# Mutating a minibinder against a DUF4325 domain-containing protein

The target is a DUF4325 domain-containing protein from Cyclobacteriaceae, possibly a single domain of it, and the binder is an 88-residue helical miniprotein. All structures and binding effects here are computed, and would need confirming at the bench.

Target sequence: MIQLTEILGKPIAILHSDGLKVYDAIMEELVTNGTVELNFEGVSTCTTAFLNASLGKVLINSPKSTDLIQILNADNSTLEKIQWVKQNALDQARREAREESLREYLENA

Starting design: NSILSYSLDEVEEFDEEEAKEFIKELLAFLKSNLGDLSTEDAEHIIKLIIVALEKFIFFDEEEAKPFDKAYLLVEAELRKVKAREARR

Here is the predicted structure of the unmutated complex.
Amino acid sequence: MIQLTEILGKPIAILHSDGLKVYDAIMEELVTNGTVELNFEGVSTCTTAFLNASLGKVLINSPKSTDLIQILNADNSTLEKIQWVKQNALDQARREAREESLREYLENA
Amino acid sequence: NSILSYSLDEVEEFDEEEAKEFIKELLAFLKSNLGDLSTEDAEHIIKLIIVALEKFIFFDEEEAKPFDKAYLLVEAELRKVKAREARR
Repeated sequence: MIQLTEILGKPIAILHSDGLKVYDAIMEELVTNGTVELNFEGVSTCTTAFLNASLGKVLINSPKSTDLIQILNADNSTLEKIQWVKQNALDQARREAREESLREYLENA
Repeated sequence: NSILSYSLDEVEEFDEEEAKEFIKELLAFLKSNLGDLSTEDAEHIIKLIIVALEKFIFFDEEEAKPFDKAYLLVEAELRKVKAREARR
């Protein structure tokens, strides 16, 4: 379990650089344990910039991780932001996979 | 003309490109004015940056750096100003 306030040392998750710290922690947990619980307990402010750099980056790089990441103790506002970030990251990953398949097809024509 | 005249509501309505232009203007403003900020002005700027950070759904690290930079600069100055006031 990743407790955000402990990783960040503060009750706010605002900065992109804060998101990158959490990204590293998520990737380490996925490698070590195969799943991760992301605990928002004590987080008073959470921005899409932070979420994009953490959760969003994970899902762009590894879309199958969607079912391996559990969100704990997030309020409704944060859950709405998380849903937006997740959907856009997965849409981006699908777009990139489609482009790669097309490129391979054209190169083998 | 002034960064200090922006309201939270105005920044809330920015699209992503407007938010990027805002932070560029803010950084330019801070180069000359950071040391002259009152507590009230510094706190207002912090709130504006937080609202602007909500406008980004997807941006790369290079687009994010100016926002982090502006936040950290103003937050550090706010701490200095508050420390000086507490000694009086």

The starting binder docks through helix 3, helix 4 and the loop between them. On helix 3, Ile50 touches target Ile14, while Leu53 and Glu54 lie against the target's Thr47–Ala49 stretch, and Glu54 forms a salt bridge with target Lys81. The loop's Ile57, Phe58 and Phe59 sit among target Ala49, Asn52, Trp84 and Asn88. On helix 4, Ala64, Asp68, Tyr71 and Leu72 cover target Ile14 through Ser17.

Each variant is built on, and compared with, the best design so far, called the working design.

## E12A

Flag on E12A: a possible gain in predicted affinity. Position 12, in binder helix 1, makes no lasting target contact as either residue. Binder Ile57 newly reaches target Val85, but the contacts do not explain how a remote mutation helps. E12A is carried forward.

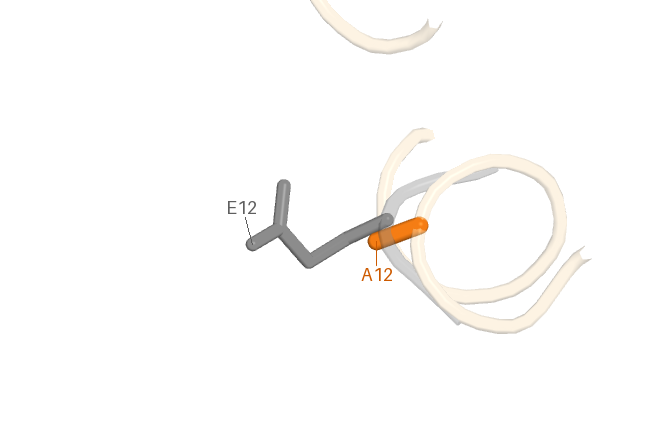
E12A, with no target residue near enough to draw; close-ups show the old side chain in gray, the new in orange and target residues in blue. Each close-up shows one of several predicted models, with close polar atoms joined by dashes; only those that persist from model to model count as bonds in the text.

## A64L

In simulations of the complex, the A64L variant binds far less favorably than the working design. Both residues, early in helix 4, rest against target His16. Binder Glu61 gains a salt bridge to target Lys57, while Ile57 loses target Val85. Leucine may be too bulky here, nudging the binder out of register.

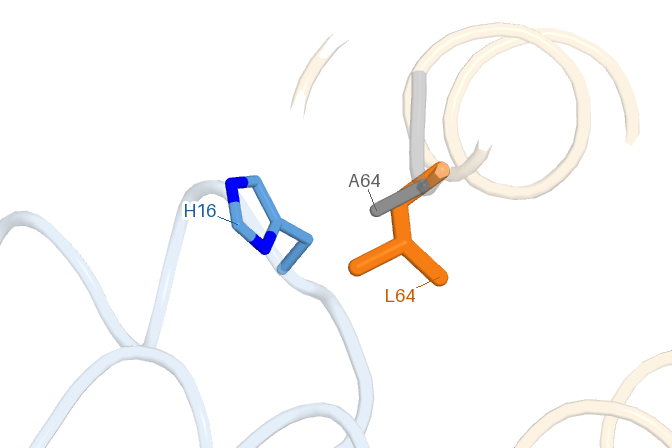
A64L beside target His16.

## F59A/A64L

F59A/A64L produces much looser predicted binding. In the working design, loop residue Phe59 lies against target Ile60, Asn88 and Gln92; alanine keeps none of these contacts. Binder Leu53 and Ile57 also lose some of theirs. Since A64L is costly alone, the effect of F59A cannot be read separately.

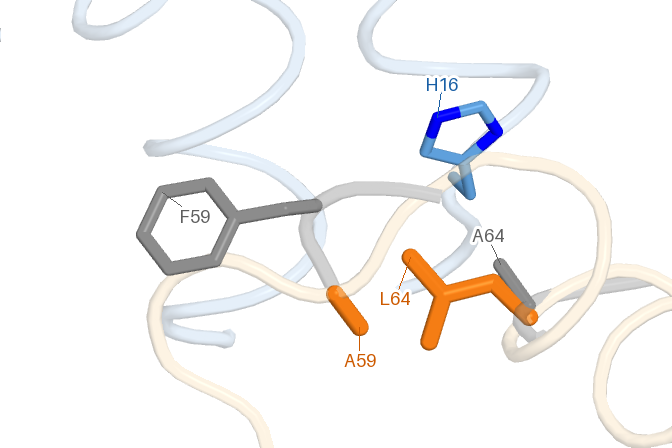
F59A/A64L with target His16, the old binder laid onto the new pose.

## E54D/A64P

With E54D/A64P, the binder appears to bind more tightly in the model. Asp54 keeps the glutamate's contacts with target Thr47 and Thr48. It also restores two interactions present at the start but missing from the working design: a hydrogen bond to the Thr48 backbone and the Lys81 salt bridge. Pro64 still touches target His16, and Glu61 pairs with target Lys57.

A shorter acid may hold its charge in place better, and proline often suits a helix's first turn, though this variant cannot divide the credit. Both mutations are kept.

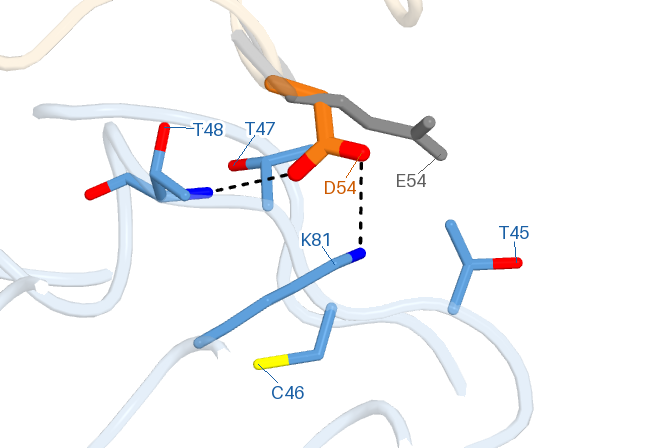
E54D with target Thr45, Cys46, Thr47, Thr48 and Lys81.

## I50V/P64L

I50V/P64L is flagged for a large predicted loss of affinity. Val50 still meets target Ile14 and Leu64 still meets His16. However, binder Phe58 loses its backbone hydrogen bond to target Asn52, and Phe59 leaves Asn88. Leucine at 64 is the suspect, given its history, but valine is not cleared.

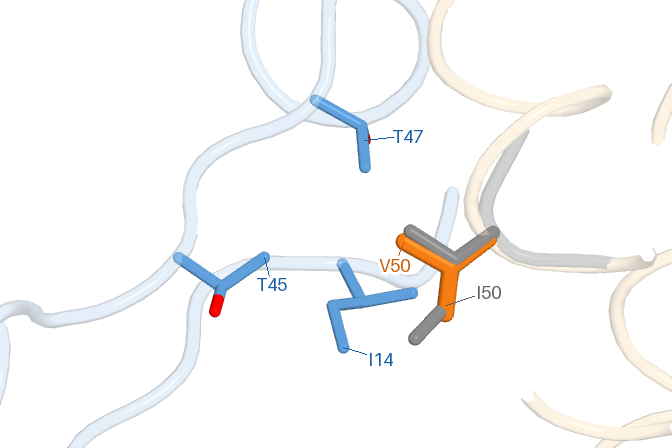
I50V with target Ile14, Thr45 and Thr47.

## K55V

The simulated K55V variant binds far less favorably. Lys55, on helix 3, only grazes target Thr48 and Trp84, yet with valine the complex has no reliable placement. Those faint contacts explain little. Possibly a β-branched residue distorts the helix end that leads into the binding loop.

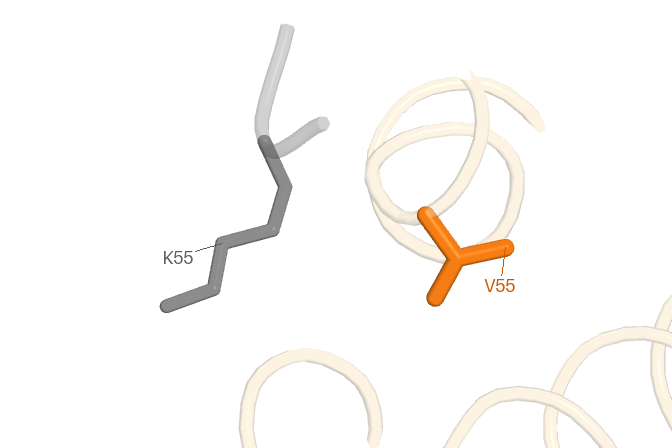
K55V laid onto the earlier design's pose, with no target residue near enough to draw.

## F59H

F59H produces much weaker modelled binding, and the docking becomes uncertain. Histidine is aromatic, but smaller and more polar than phenylalanine. The patch formed by target Ile60, Asn88 and Gln92 may need a broader, greasier face.

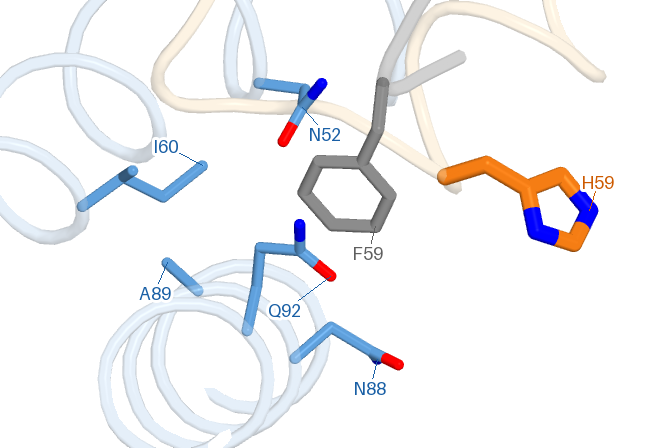
F59H laid onto the earlier design's pose, near target Asn52, Ile60, Asn88 and Gln92.

## F56I/F59N

With F56I/F59N, the binder is expected to bind much less tightly, again without a dependable pose. Loop residue Phe56 had hydrogen-bonded to target Thr48 through its backbone, and Phe59 had supplied side-chain packing. A small polar residue at 59 echoes the histidine result, although Ile56 could also disturb the loop.

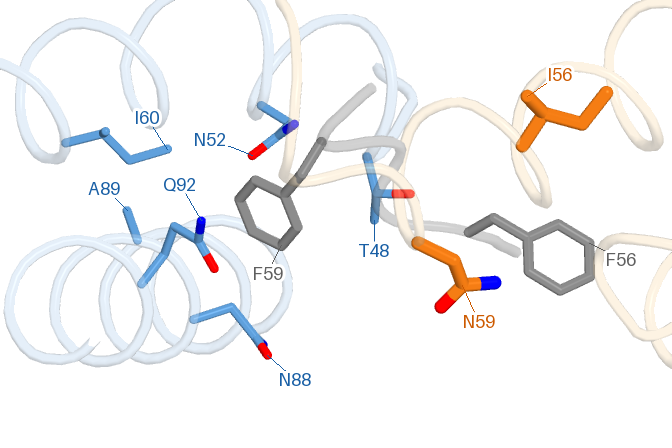
F56I/F59N laid onto the earlier design's pose, near target Thr48, Asn52, Ile60, Asn88 and Gln92.

## F59L/L72D

Flag on F59L/L72D: a possible loss in computed affinity. Leu59 merely brushes target Gln92, and on helix 4, Asp72 all but gives up the contact that leucine made with target Leu15. Binder Phe58 picks up target Ala49, apparently too little compensation. Both mutations thin out packing, so either could be responsible.

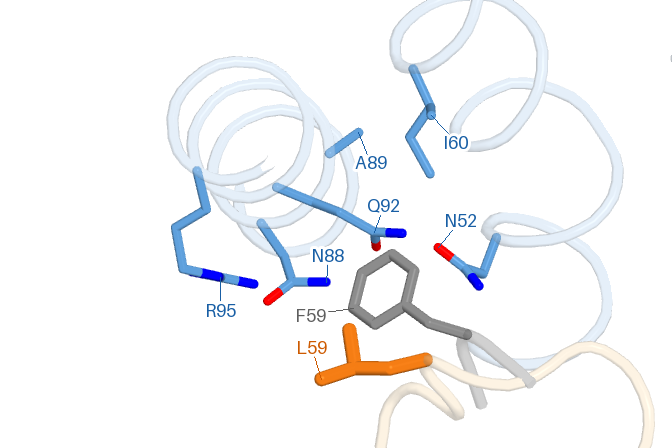
F59L with target Asn52, Ile60, Asn88, Ala89, Gln92 and Arg95.

## E61Y

In simulation, the E61Y variant binds far less favorably, and its position on the target is unresolved. Loop residue Glu61 had formed a salt bridge with target Lys57. Tyrosine removes the charge and adds a bulky ring, and either change might unseat the loop.

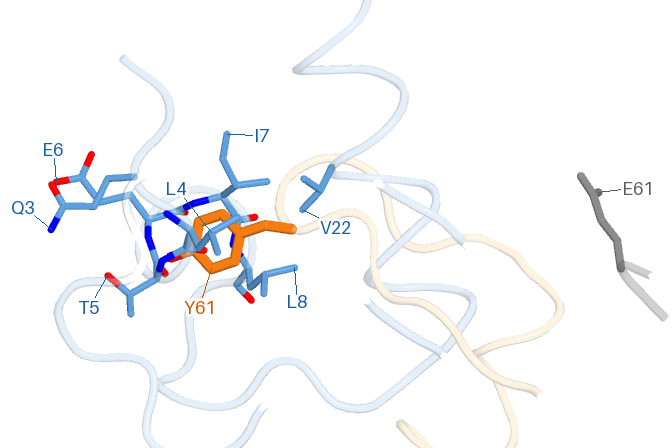
E61Y laid onto the earlier design's pose, with target Gln3 through Leu8 and Val22.

## D36S/I50T

D36S/I50T produces tighter predicted binding. Position 36, in helix 2, stays clear of the target. Thr50 keeps the contact with target Ile14, which binder Leu53 now shares, while Phe59 loses target Ile60. A smaller side chain at 50 may let helix 3 settle closer, but size alone is a doubtful explanation, since valine did not rescue Leu64. Neither mutation is tested alone, and both are carried forward.

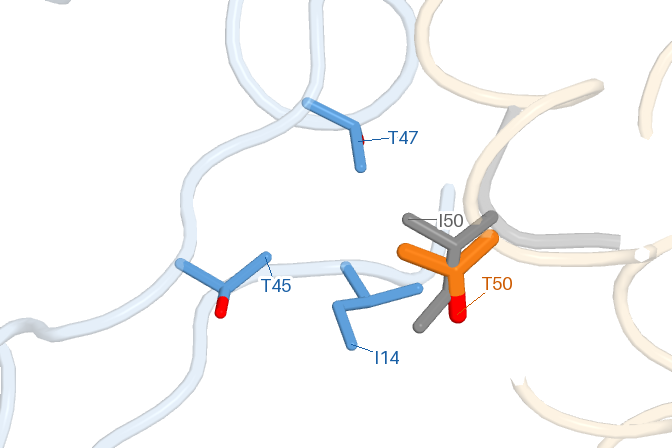
I50T with target Ile14, Thr45 and Thr47.

## E13G/F14M

With E13G/F14M, the binder appears to bind about as tightly in the model. These positions, where helix 1 gives way to a loop, have no steady contact with the target before or after. Binder Leu53 slips off target Ile14 at no evident cost. The working design stays as it is.

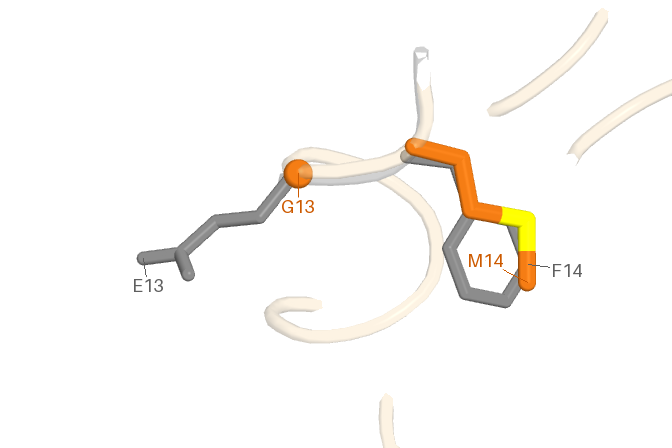
E13G/F14M, with no target residue near enough to draw.

## F56L/F59W

F56L/F59W is flagged as a possible no-op for predicted affinity. Leu56 preserves the backbone hydrogen bond to target Thr48. Where Phe59 now touches only target Asn88, tryptophan also reaches Asn52, Ile60, Ala89 and Gln92. A large aromatic seems acceptable, but more contacts need not mean a better design, and the pair is not adopted.

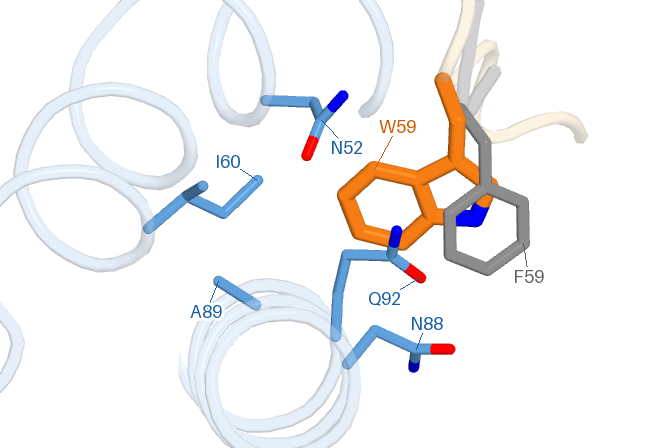
F59W with target Asn52, Ile60, Asn88, Ala89 and Gln92.

## D54E/Y71F

In the simulated complex, the D54E/Y71F variant binds far less favorably. Glu54 retains the salt bridge to target Lys81 but loses the hydrogen bond to the Thr48 backbone. On helix 4, Phe71 covers target Ile14 and Leu15 as tyrosine did. The visible difference is therefore at position 54.

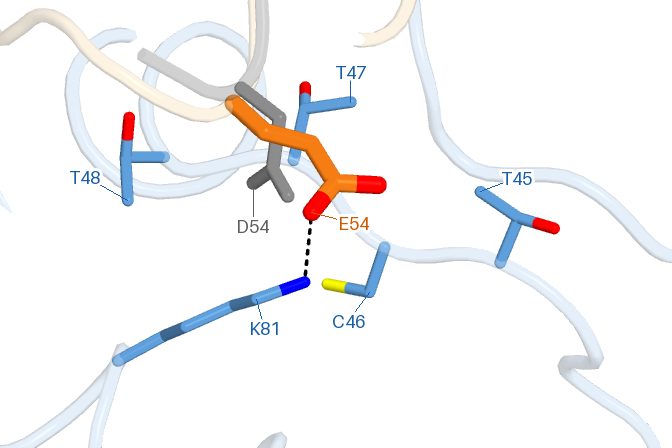
D54E with target Thr45, Cys46, Thr47, Thr48 and Lys81.

## Y71F

Y71F alone produces roughly equivalent predicted binding and is not kept. The ring still lies on target Ile14 and Leu15, so the hydroxyl looks dispensable, although binder Leu53 loses its Ile14 contact. This points to D54E as the main cause of the preceding loss. Glutamate can make both polar interactions, as it does in the starting design, but aspartate seems to hold them more consistently.

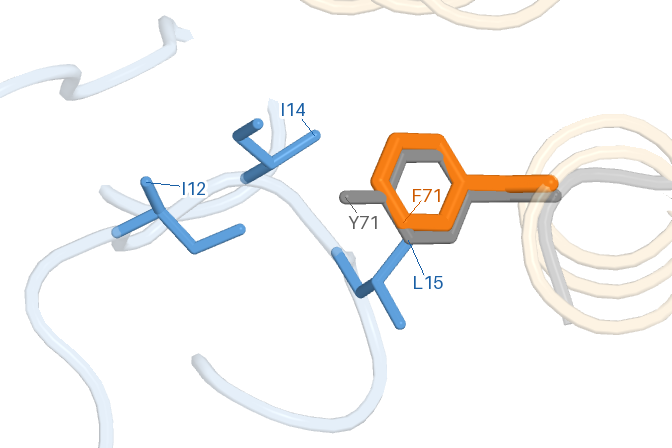
Y71F with target Ile12, Ile14 and Leu15.

## P64L

With P64L, the binder is predicted to bind less tightly. Both residues touch target His16, so the contacts alone give no reason. Still, every variant with Leu64 fares worse, whether it replaces alanine or proline, which suggests a preference for a compact side chain.

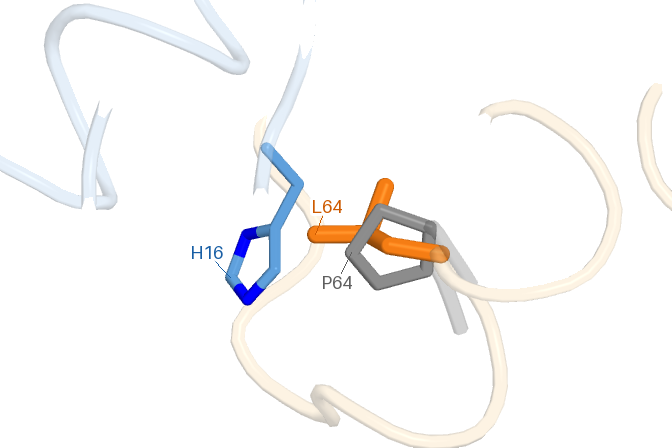
P64L beside target His16.

## D68E

Flag on D68E: a possible drop in predicted affinity. On helix 4, Asp68 hydrogen-bonds to the backbones of target His16 and Ser17 and to the Ser17 side chain. Glutamate keeps only the last of these bonds and no longer rests on His16. Its extra methylene probably carries the carboxylate past the backbone groups. Asp68 stays.

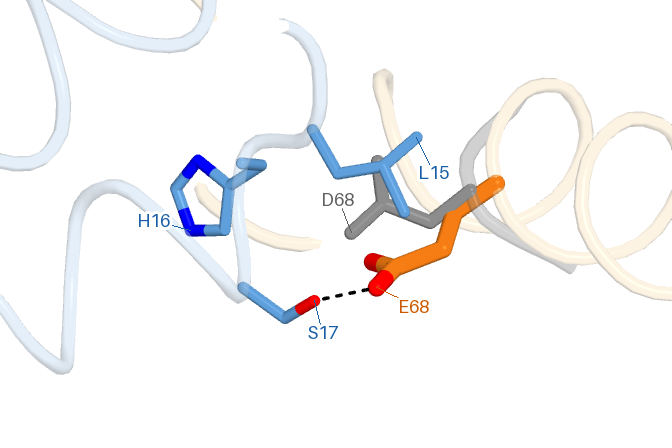
D68E with target Leu15, His16 and Ser17.

## The final design

The best design overall carries E12A/D36S/I50T/E54D/A64P. Its predicted binding is far better than the starting design's, and its interface is modelled with confidence.

Final sequence: NSILSYSLDEVAEFDEEEAKEFIKELLAFLKSNLGSLSTEDAEHIIKLITVALDKFIFFDEEEPKPFDKAYLLVEAELRKVKAREARR

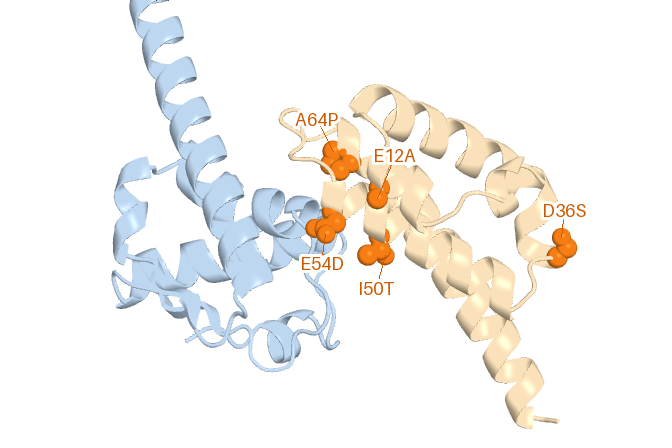
The final complex, with the target in pale blue, the binder in pale orange and side chains that differ from the start as orange spheres.

## What this target wants from a binder

The predictions favor short acids where the target offers backbone hydrogen bonds: binder Asp54 at target Thr48 and Lys81, and Asp68 at target His16 and Ser17. They also favor Glu61 opposite target Lys57, and a compact residue such as Pro64 against target His16.

Around these polar anchors, the favored designs rely on packing. Binder Thr50, Leu53, Leu72 and an aromatic ring at 71 cover target Ile14 and Leu15. Ile57 lies against target Trp84 and Val85, and a large hydrophobic aromatic at 59 meets target Asn88.

The models argue against glutamate at binder positions 54 and 68, leucine at 64, valine at 55, tyrosine at 61 and histidine at 59. Other small residues at 59 and a charge at 72 also look unwise, though these are seen only alongside other mutations.